Reading side-chain swaps in an antibody against a DUF2249 protein

The starting design is an antibody Fv that sits across a largely helical face of its target, a DUF2249 domain-containing protein from Pseudomonadota. Every structure and binding effect here is computed, not measured.

Target: MMNKPNQTPPAPATLDGDGCWQLDLRGLAPPQPMVTILRHLEEHAADGRALVVRLERDPVMLYPELAERGWEARPLDGEAGEVRLRLQRA

Starting design: VH: QVQLVQSGAEVKKPGSSVKVSCKASGGSISSLINSWVRQAPGQGLEYLGYIILKYDFLNYNEKFKGRVTITADKSTSTAYMELSSLRSEDTAVYYCARLLRSPSGPGGLITVWGQGTMVTVSS VL: DVVMTQSPLSLPVTLGQPASISCRSSQSDPLLRILRSVNWFQQRPGQSPRRLIYKDSNRDSGVPDRFSGSGSGTDFTLKISRVEAEDVGVYYCMQLFLGTITFGQGTKLEIK

Structure prediction before any mutation:
Amino acid sequence: MMNKPNQTPPAPATLDGDGCWQLDLRGLAPPQPMVTILRHLEEHAADGRALVVRLERDPVMLYPELAERGWEARPLDGEAGEVRLRLQRA
Amino acid sequence: QVQLVQSGAEVKKPGSSVKVSCKASGGSISSLINSWVRQAPGQGLEYLGYIILKYDFLNYNEKFKGRVTITADKSTSTAYMELSSLRSEDTAVYYCARLLRSPSGPGGLITVWGQGTMVTVSS
Amino acid sequence: DVVMTQSPLSLPVTLGQPASISCRSSQSDPLLRILRSVNWFQQRPGQSPRRLIYKDSNRDSGVPDRFSGSGSGTDFTLKISRVEAEDVGVYYCMQLFLGTITFGQGTKLEIK
Repeated sequence: MMNKPNQTPPAPATLDGDGCWQLDLRGLAPPQPMVTILRHLEEHAADGRALVVRLERDPVMLYPELAERGWEARPLDGEAGEVRLRLQRA
Repeated sequence: QVQLVQSGAEVKKPGSSVKVSCKASGGSISSLINSWVRQAPGQGLEYLGYIILKYDFLNYNEKFKGRVTITADKSTSTAYMELSSLRSEDTAVYYCARLLRSPSGPGGLITVWGQGTMVTVSS
Repeated sequence: DVVMTQSPLSLPVTLGQPASISCRSSQSDPLLRILRSVNWFQQRPGQSPRRLIYKDSNRDSGVPDRFSGSGSGTDFTLKISRVEAEDVGVYYCMQLFLGTITFGQGTKLEIK
């Protein structure tokens, strides 16, 4: 079993001026982006706020997990090589 | 309050296809996950596949690769499962199930099952 | 391929006594400890299945509190603290992992 490489922990979510959470998850190896997203949704379930995430690739395996939790994702325009999603309660 | 009503029982010959429908009524049609499961007589539950229509996300059990097609029509609140190249071992009750948004459910979600559709494959 | 293995497959129980059903996933991915991916279903004779437990341990709406789920990772348990006549039926565990759904074989609960 290989040790995890030395990864920088994900940057904490920040609250933007529109009241949406922001997470930049680029540079993280799977499964860390999905784990970070799902933990955030659980910790902040009651606040009704959306979460904007920035990712390096389309997180195909996240979508069933979101649906099981009553969340949905909407694509946003992003930079080249970036996948940007707005997550909100469905 | 929300009900899933499936199409009626079918008797099919080997080599043919069957298409089972599953219509939601009695509430919002906004399904999060639309799933299909079957149960052969005296046997356990077996997953066939599901669709999440919002993302055009499909997942099929590899056992049925190439024989199962799942679709949905949002305008009629109806999901469909088609199984092709039928064999006698495909004789089963076919169930649809949906995860739905509902204020009365835990976490705002409920799971509802259809009544089942018996498909008999015999020569 | 993920396999969900239930034990026992047949479970005769005296009314009022506890019952316990085990489910083990063949998938050992460490992510399972985080996803809380296991559901339990009840199928009474002649009826469609009904969800009892989701996300390993949460009771679904209308499920009596004598039902409880526990476990994580690869090993999961459904318990009934005091079996009632209406509990007769077949119980299935199910895992959703990375888009794939797998059911256990089922455990038939009977009153002896």

Binder residues carry HC (heavy chain) or LC (light chain) and are numbered sequentially along each chain; unlabelled residues are the target's. In CDR-H2, HC I52 and HC F57 rest on P64, while HC Y55 lies against Y63 and A73. CDR-H3 covers E68 to G70, and CDR-L1 reaches P31, M34, V35 and E42. Each step makes one or more swaps in the parent, the best design so far.

1. The swaps are S to G at HC position 31, L to E at LC position 31 and L to F at LC position 35. The serine has no lasting contact, LC L31 touches P31 and M34, and LC L35 meets E65 and, through its backbone, R69. The predicted grip tightens, and this becomes the parent. LC E31 hydrogen-bonds to Q32, LC F35 spreads over M34, V35, L38 and E65, and LC I34 shifts onto L38 and E42, although LC R36 loses its salt bridge to E42. The ring plausibly covers this greasy patch better, but no swap is isolated.

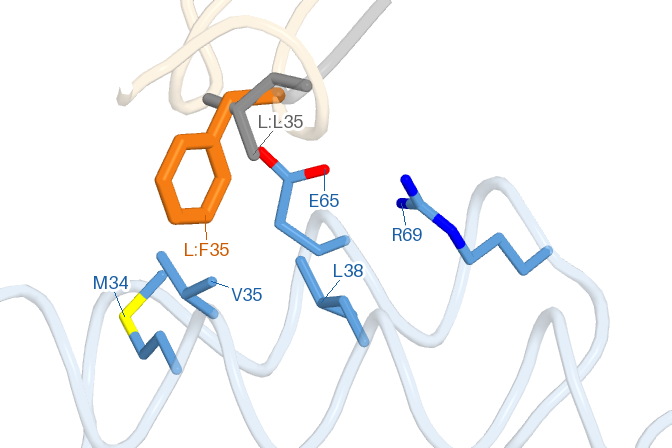
L to F at LC position 35, old side chain gray and new orange, with target M34, V35, L38, E65 and R69 in blue. Each close-up shows one of several predicted models, with close polar atoms joined by dashes; a bond that most other predictions lack is treated as absent in the text.

2. E to N at LC position 31 and S to R at LC position 37 replace hydrogen-bond partners of Q32 and E68, respectively. With both in place, predicted binding is about the same, and the parent stays. LC N31 only grazes V35, while LC R37 leans on R69, where repulsion between like charges may cancel the added packing.

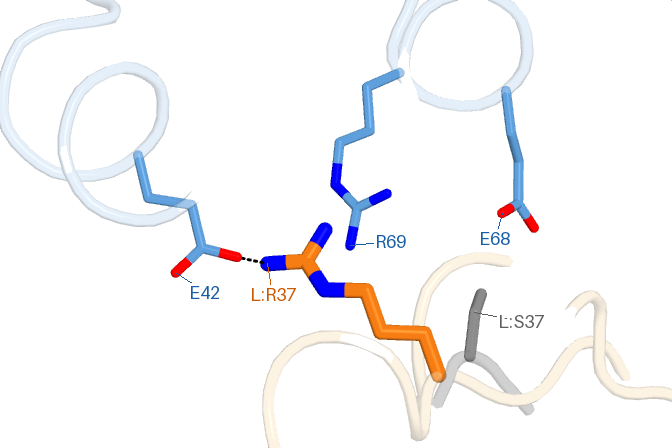
S to R at LC position 37, with E42, E68 and R69.

3. The LC takes L to F at position 32, F to Y at 35 and L to W at 98. LC F35 covers the M34 patch; the leucines merely brush P31 and the area around M61. The short version: likely worse binding. LC F32 and LC W98 both reach P31, but LC Y35 leaves V35 and LC I34 leaves R39. The added bulk may unseat CDR-L1.

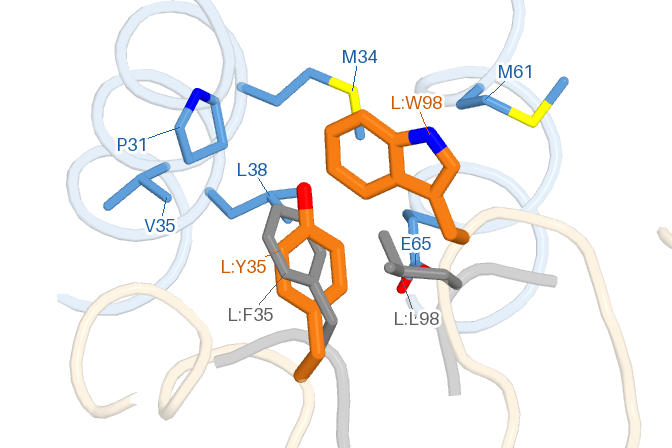
F to Y at LC position 35 and L to W at 98, with P31, M34, V35, L38 and M61.

4. S to F at LC position 37 and L to R at LC position 96 replace residues that touch E68. Computed binding strength seems level with the parent, which is kept. LC F37 rests on R69 and LC R96 forms a salt bridge with E68. Stripping water from the charges may cost as much as their pairing returns.

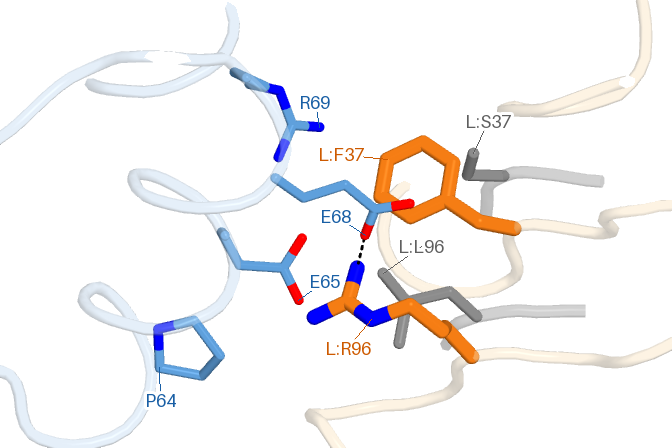
L to R at LC position 96 and S to F at 37, with P64, E65, E68 and R69.

5. The binder is altered by Y to F at HC position 55, E to Q at LC position 31 and I to Q at LC position 34. The tyrosine hydrogen-bonds to the A73 backbone, the glutamate to Q32, and the isoleucine lies on L38, R39 and E42. The modelled grip loosens. Those hydrogen bonds disappear, and LC Q34 lets go of R39 and E42. A polar amide may fit that helix poorly, though the other swaps could contribute.

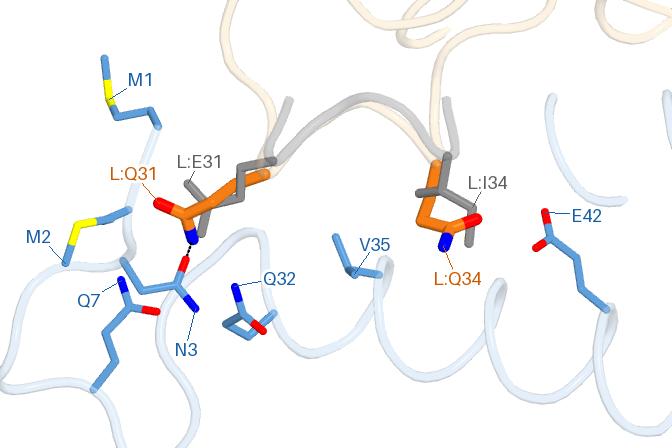
I to Q at LC position 34 and E to Q at 31, with N3, Q32, V35 and E42.

6. K to I at HC position 54 joins F to P at LC position 35 and L to V at LC position 98. The lysine pairs with E72, the ring covers the M34 patch, and the leucine skims M61. With these in place, predicted binding is weaker than the parent's. HC I54 finds no partner, and LC P35 takes over R39, E42 and R69 from LC I34. Both the shifted loop and the lost salt bridge are plausible costs.

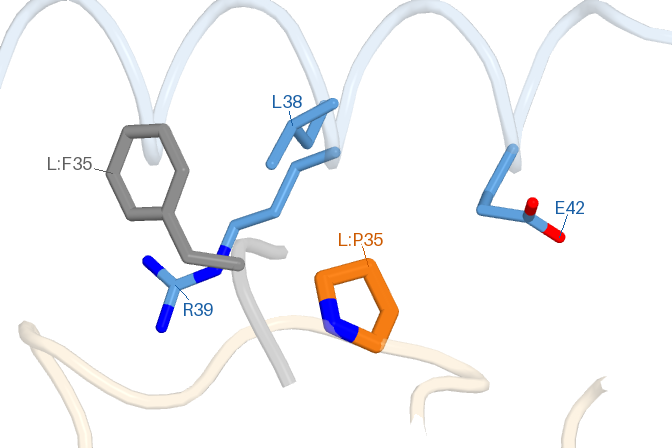
F to P at LC position 35, with L38, R39 and E42, the parent overlaid on the new pose.

7. The swaps are L to I at HC position 32, Y to E at HC position 55 and L to D at LC position 96. The old residues respectively graze A67, meet Y63 and A73, and rest on E68. The short version: likely far worse binding. The variant cannot be placed reliably, so its contacts are unknown. Repulsion is a reasonable guess, since the new acids would sit near E68 and E72.

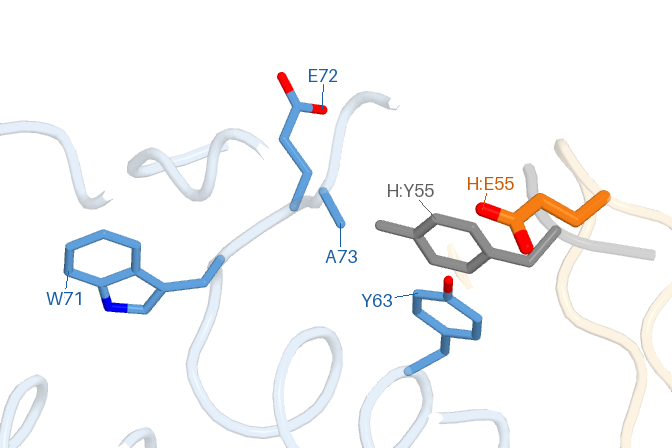
Y to E at HC position 55, overlaid on the parent's pose, with Y63, W71, E72 and A73.

8. R to Y at HC position 101 replaces an arginine that pairs with E72 and touches A90. Computed binding strength seems lower than the parent's. HC Y101 lies on G70 and A90, but the salt bridge goes, as does the bond from LC S37 to E68. This site appears to prefer a flexible, positive hydrogen-bond donor to a ring.

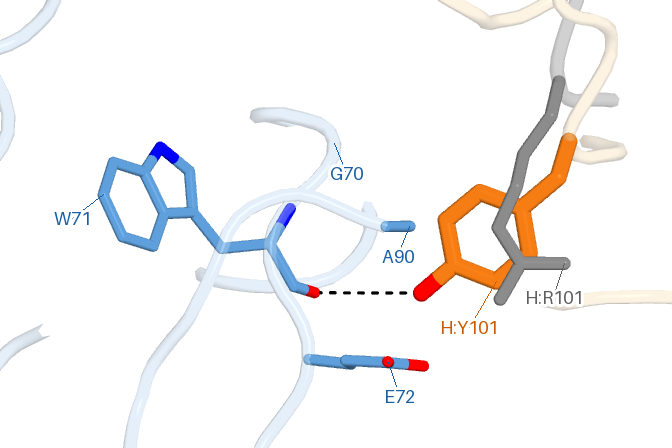
R to Y at HC position 101, with G70, W71, E72 and A90.

9. The binder takes R to E at HC position 101, the partner of E72, and L to I at LC position 98, which skims M34, M61 and E65. Its predicted grip loosens. LC I98 settles closer to those residues, but HC E101 only brushes A90. Reversing the charge near E72 probably outweighs the extra packing.

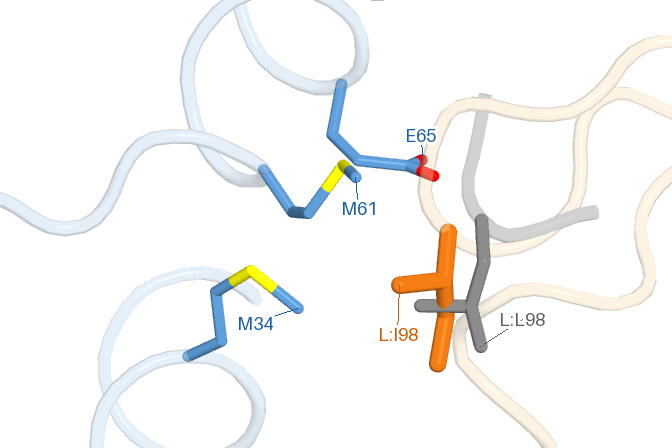
L to I at LC position 98, with M34, M61 and E65.

10. I to Y at LC position 101 changes a residue without a regular target partner. With it in place, predicted binding is about the same, and the parent stays. LC Y101 hydrogen-bonds to E68 while LC S37 stops doing so, which looks like an even trade of donors.

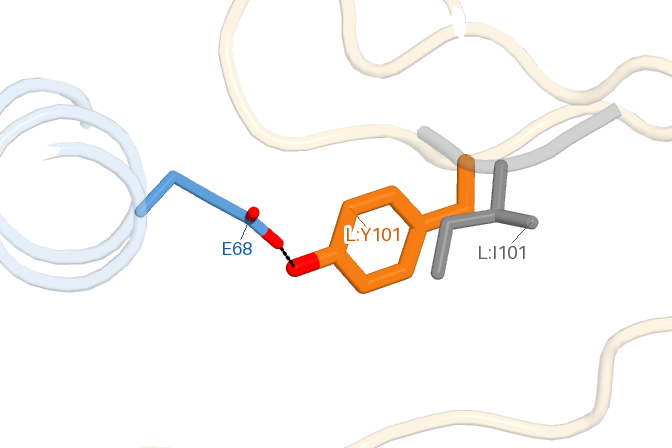
I to Y at LC position 101, with E68.

11. K to P at HC position 54 comes with L to F at LC position 32 and I to P at LC position 34. The lysine pairs with E72, the leucine grazes P31, and the isoleucine holds L38, R39, E42 and R69. In short, binding is likely worse. LC F32 meets P31, but HC P54 loses touch and LC P34 reaches only V35. Proline restricts the backbone and lacks an amide hydrogen, so it may distort either loop.

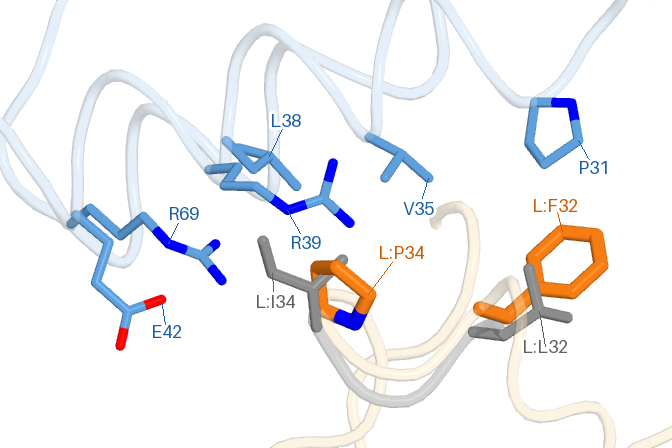
I to P at LC position 34 and L to F at 32, with P31, V35, L38, R39, E42 and R69.

12. L to F at HC position 32 enlarges a residue that just reaches A67. Computed binding strength seems level with the parent, which is retained. The ring makes no persistent contact, so the extra surface probably goes unused.

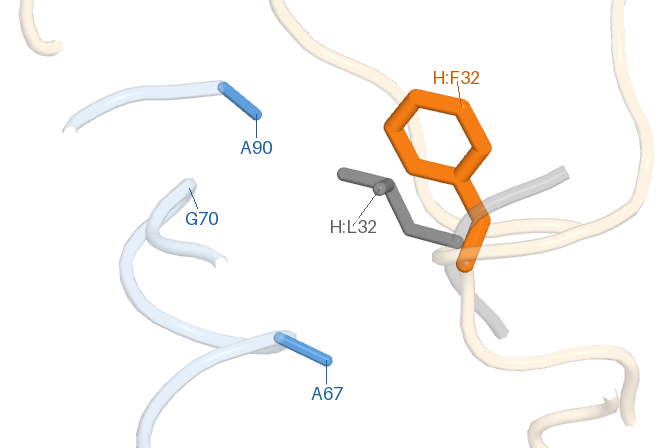
L to F at HC position 32, with A67, G70 and A90.

13. The binder is altered by Y to M at HC position 55, L to H at HC position 99 and F to K at LC position 35. The old residues rest on Y63, E68 and the M34 patch, respectively. The modelled grip loosens. HC M55 keeps Y63, HC H99 only grazes A67, and LC K35 offers just a backbone bond to R69. Uncovering the hydrophobic patch is a likely cost, as in step 6.

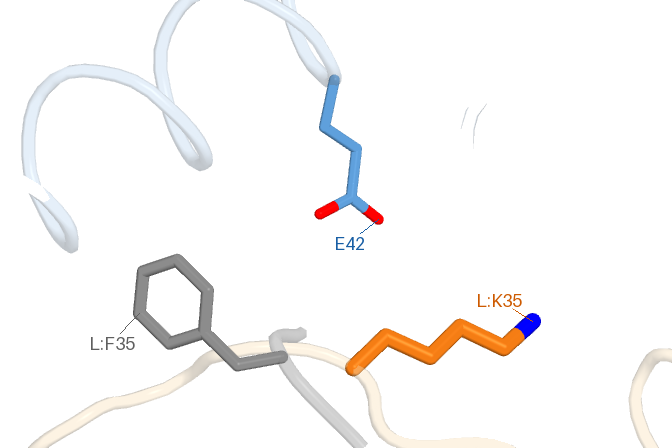
F to K at LC position 35, with E42, the parent overlaid on the new pose.

14. Y to A at HC position 55 removes the side chain that lies on Y63 and bonds to the A73 backbone. With alanine in place, predicted binding is about the same, and the parent stays. HC A55 still touches Y63. The ring and its hydrogen bond thus seem dispensable, which points toward the companion swaps in steps 5 and 13.

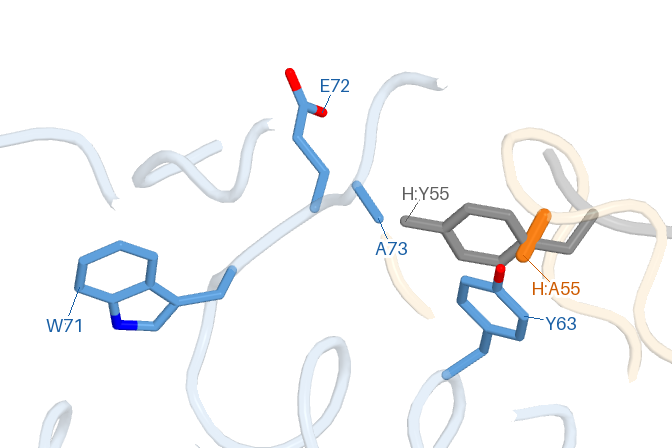
Y to A at HC position 55, with Y63, W71, E72 and A73.

15. P to S at HC position 106 changes a CDR-H3 residue with no lasting hold on the target. The short version: likely better binding, and a new parent. HC S106 merely brushes R89, while HC R101 gains a hydrogen bond to the G70 backbone. That bond also appears in steps 11 and 14, so contacts alone do not explain the gain; removing proline may let the loop settle.

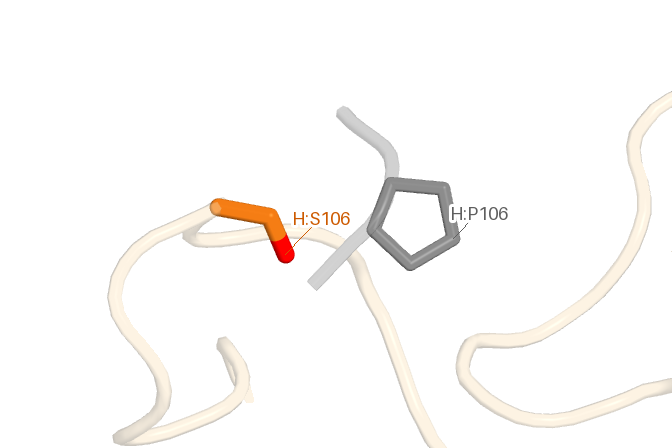
P to S at HC position 106, the earlier binder overlaid on the new pose.

16. The LC takes L to S at position 96 and I to Y at position 101. The leucine presses on E68, and the isoleucine has no regular partner. Computed binding strength seems higher than the parent's, and both swaps carry forward. LC S96 hydrogen-bonds to E68 in place of LC S37, HC I33 closes onto E68, and LC Y101 grazes it. A small hydroxyl plausibly suits this carboxylate. Since the tyrosine alone is neutral in step 10, the gain probably needs the serine, alone or in combination.

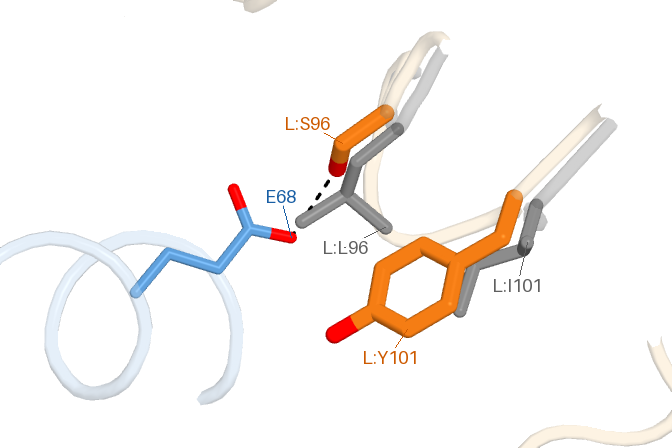
L to S at LC position 96 and I to Y at 101, with E68.

17. The binder is altered by I to H at HC position 52, where the isoleucine sits on P64. Its predicted grip loosens greatly. No dependable placement emerges, so there are no new contacts to inspect. A flat, polar ring may be unable to replace a branched hydrocarbon against P64.

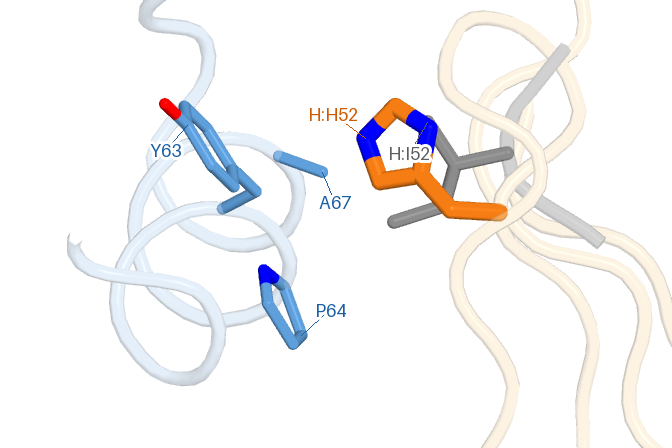
I to H at HC position 52, with Y63, P64 and A67.

18. The HC takes L to K at position 99, R to Y at 101 and S to Q at 106. In this parent the leucine skims A67 and E68, the arginine bonds to the G70 and A90 backbones, and the serine is unengaged. With these in place, predicted binding is weaker. HC K99 forms a salt bridge with E68 and HC Y101 bonds to the W71 backbone, but LC S96 releases E68 and HC G107 releases R89. Losing the arginine may hurt, as in step 8.

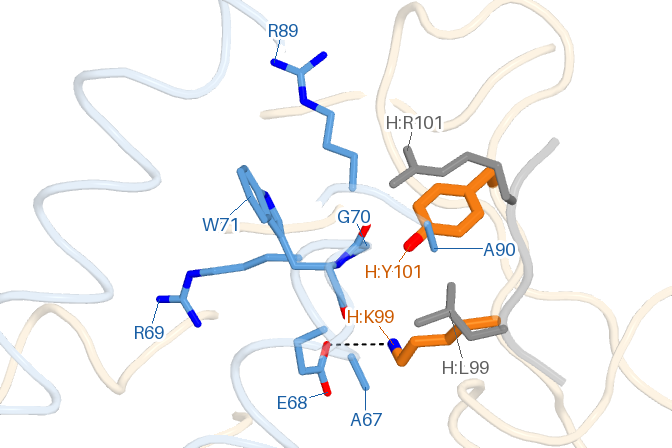
R to Y at HC position 101 and L to K at 99, with E68, G70, W71, R89 and A90.

The best design comes from step 16 and is predicted to bind far better than the start. It carries HC G31, LC E31 and LC F35 from step 1, HC S106 from step 15, and LC S96 and LC Y101 from step 16.

Final design: VH: QVQLVQSGAEVKKPGSSVKVSCKASGGSISGLINSWVRQAPGQGLEYLGYIILKYDFLNYNEKFKGRVTITADKSTSTAYMELSSLRSEDTAVYYCARLLRSPSGSGGLITVWGQGTMVTVSS VL: DVVMTQSPLSLPVTLGQPASISCRSSQSDPELRIFRSVNWFQQRPGQSPRRLIYKDSNRDSGVPDRFSGSGSGTDFTLKISRVEAEDVGVYYCMQSFLGTYTFGQGTKLEIK

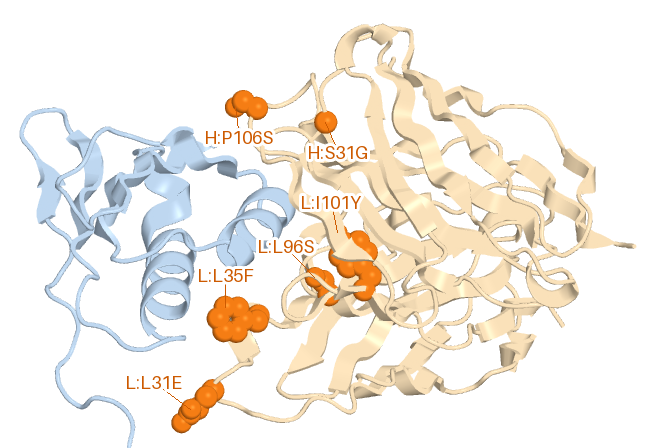
The final complex, target pale blue and binder pale orange, with side chains that differ from the start as orange spheres.

For this target, the predictions favor hydrophobic cover on the helices: phenylalanine at LC 35 over M34, V35 and L38, isoleucine at LC 34 along L38, R39 and E42, and isoleucine at HC 52 on P64, beside the untested HC F57. Around the acidic residues they favor a small hydroxyl at LC 96 for E68 and, less certainly, lysine at HC 54 for E72. In CDR-H3 they prefer arginine at HC 101, bonding to the G70 and A90 backbones, and serine over proline at HC 106. HC 32 tolerates a ring, and HC 55 can do without one.

The clearest things to avoid, from single swaps, are histidine at HC 52 and tyrosine at HC 101. Combined swaps also argue against proline or polar side chains at LC 34 and LC 35, and against new acids facing E68 or E72. An added hydrogen bond or salt bridge does not ensure better predicted binding, especially where it displaces an existing one.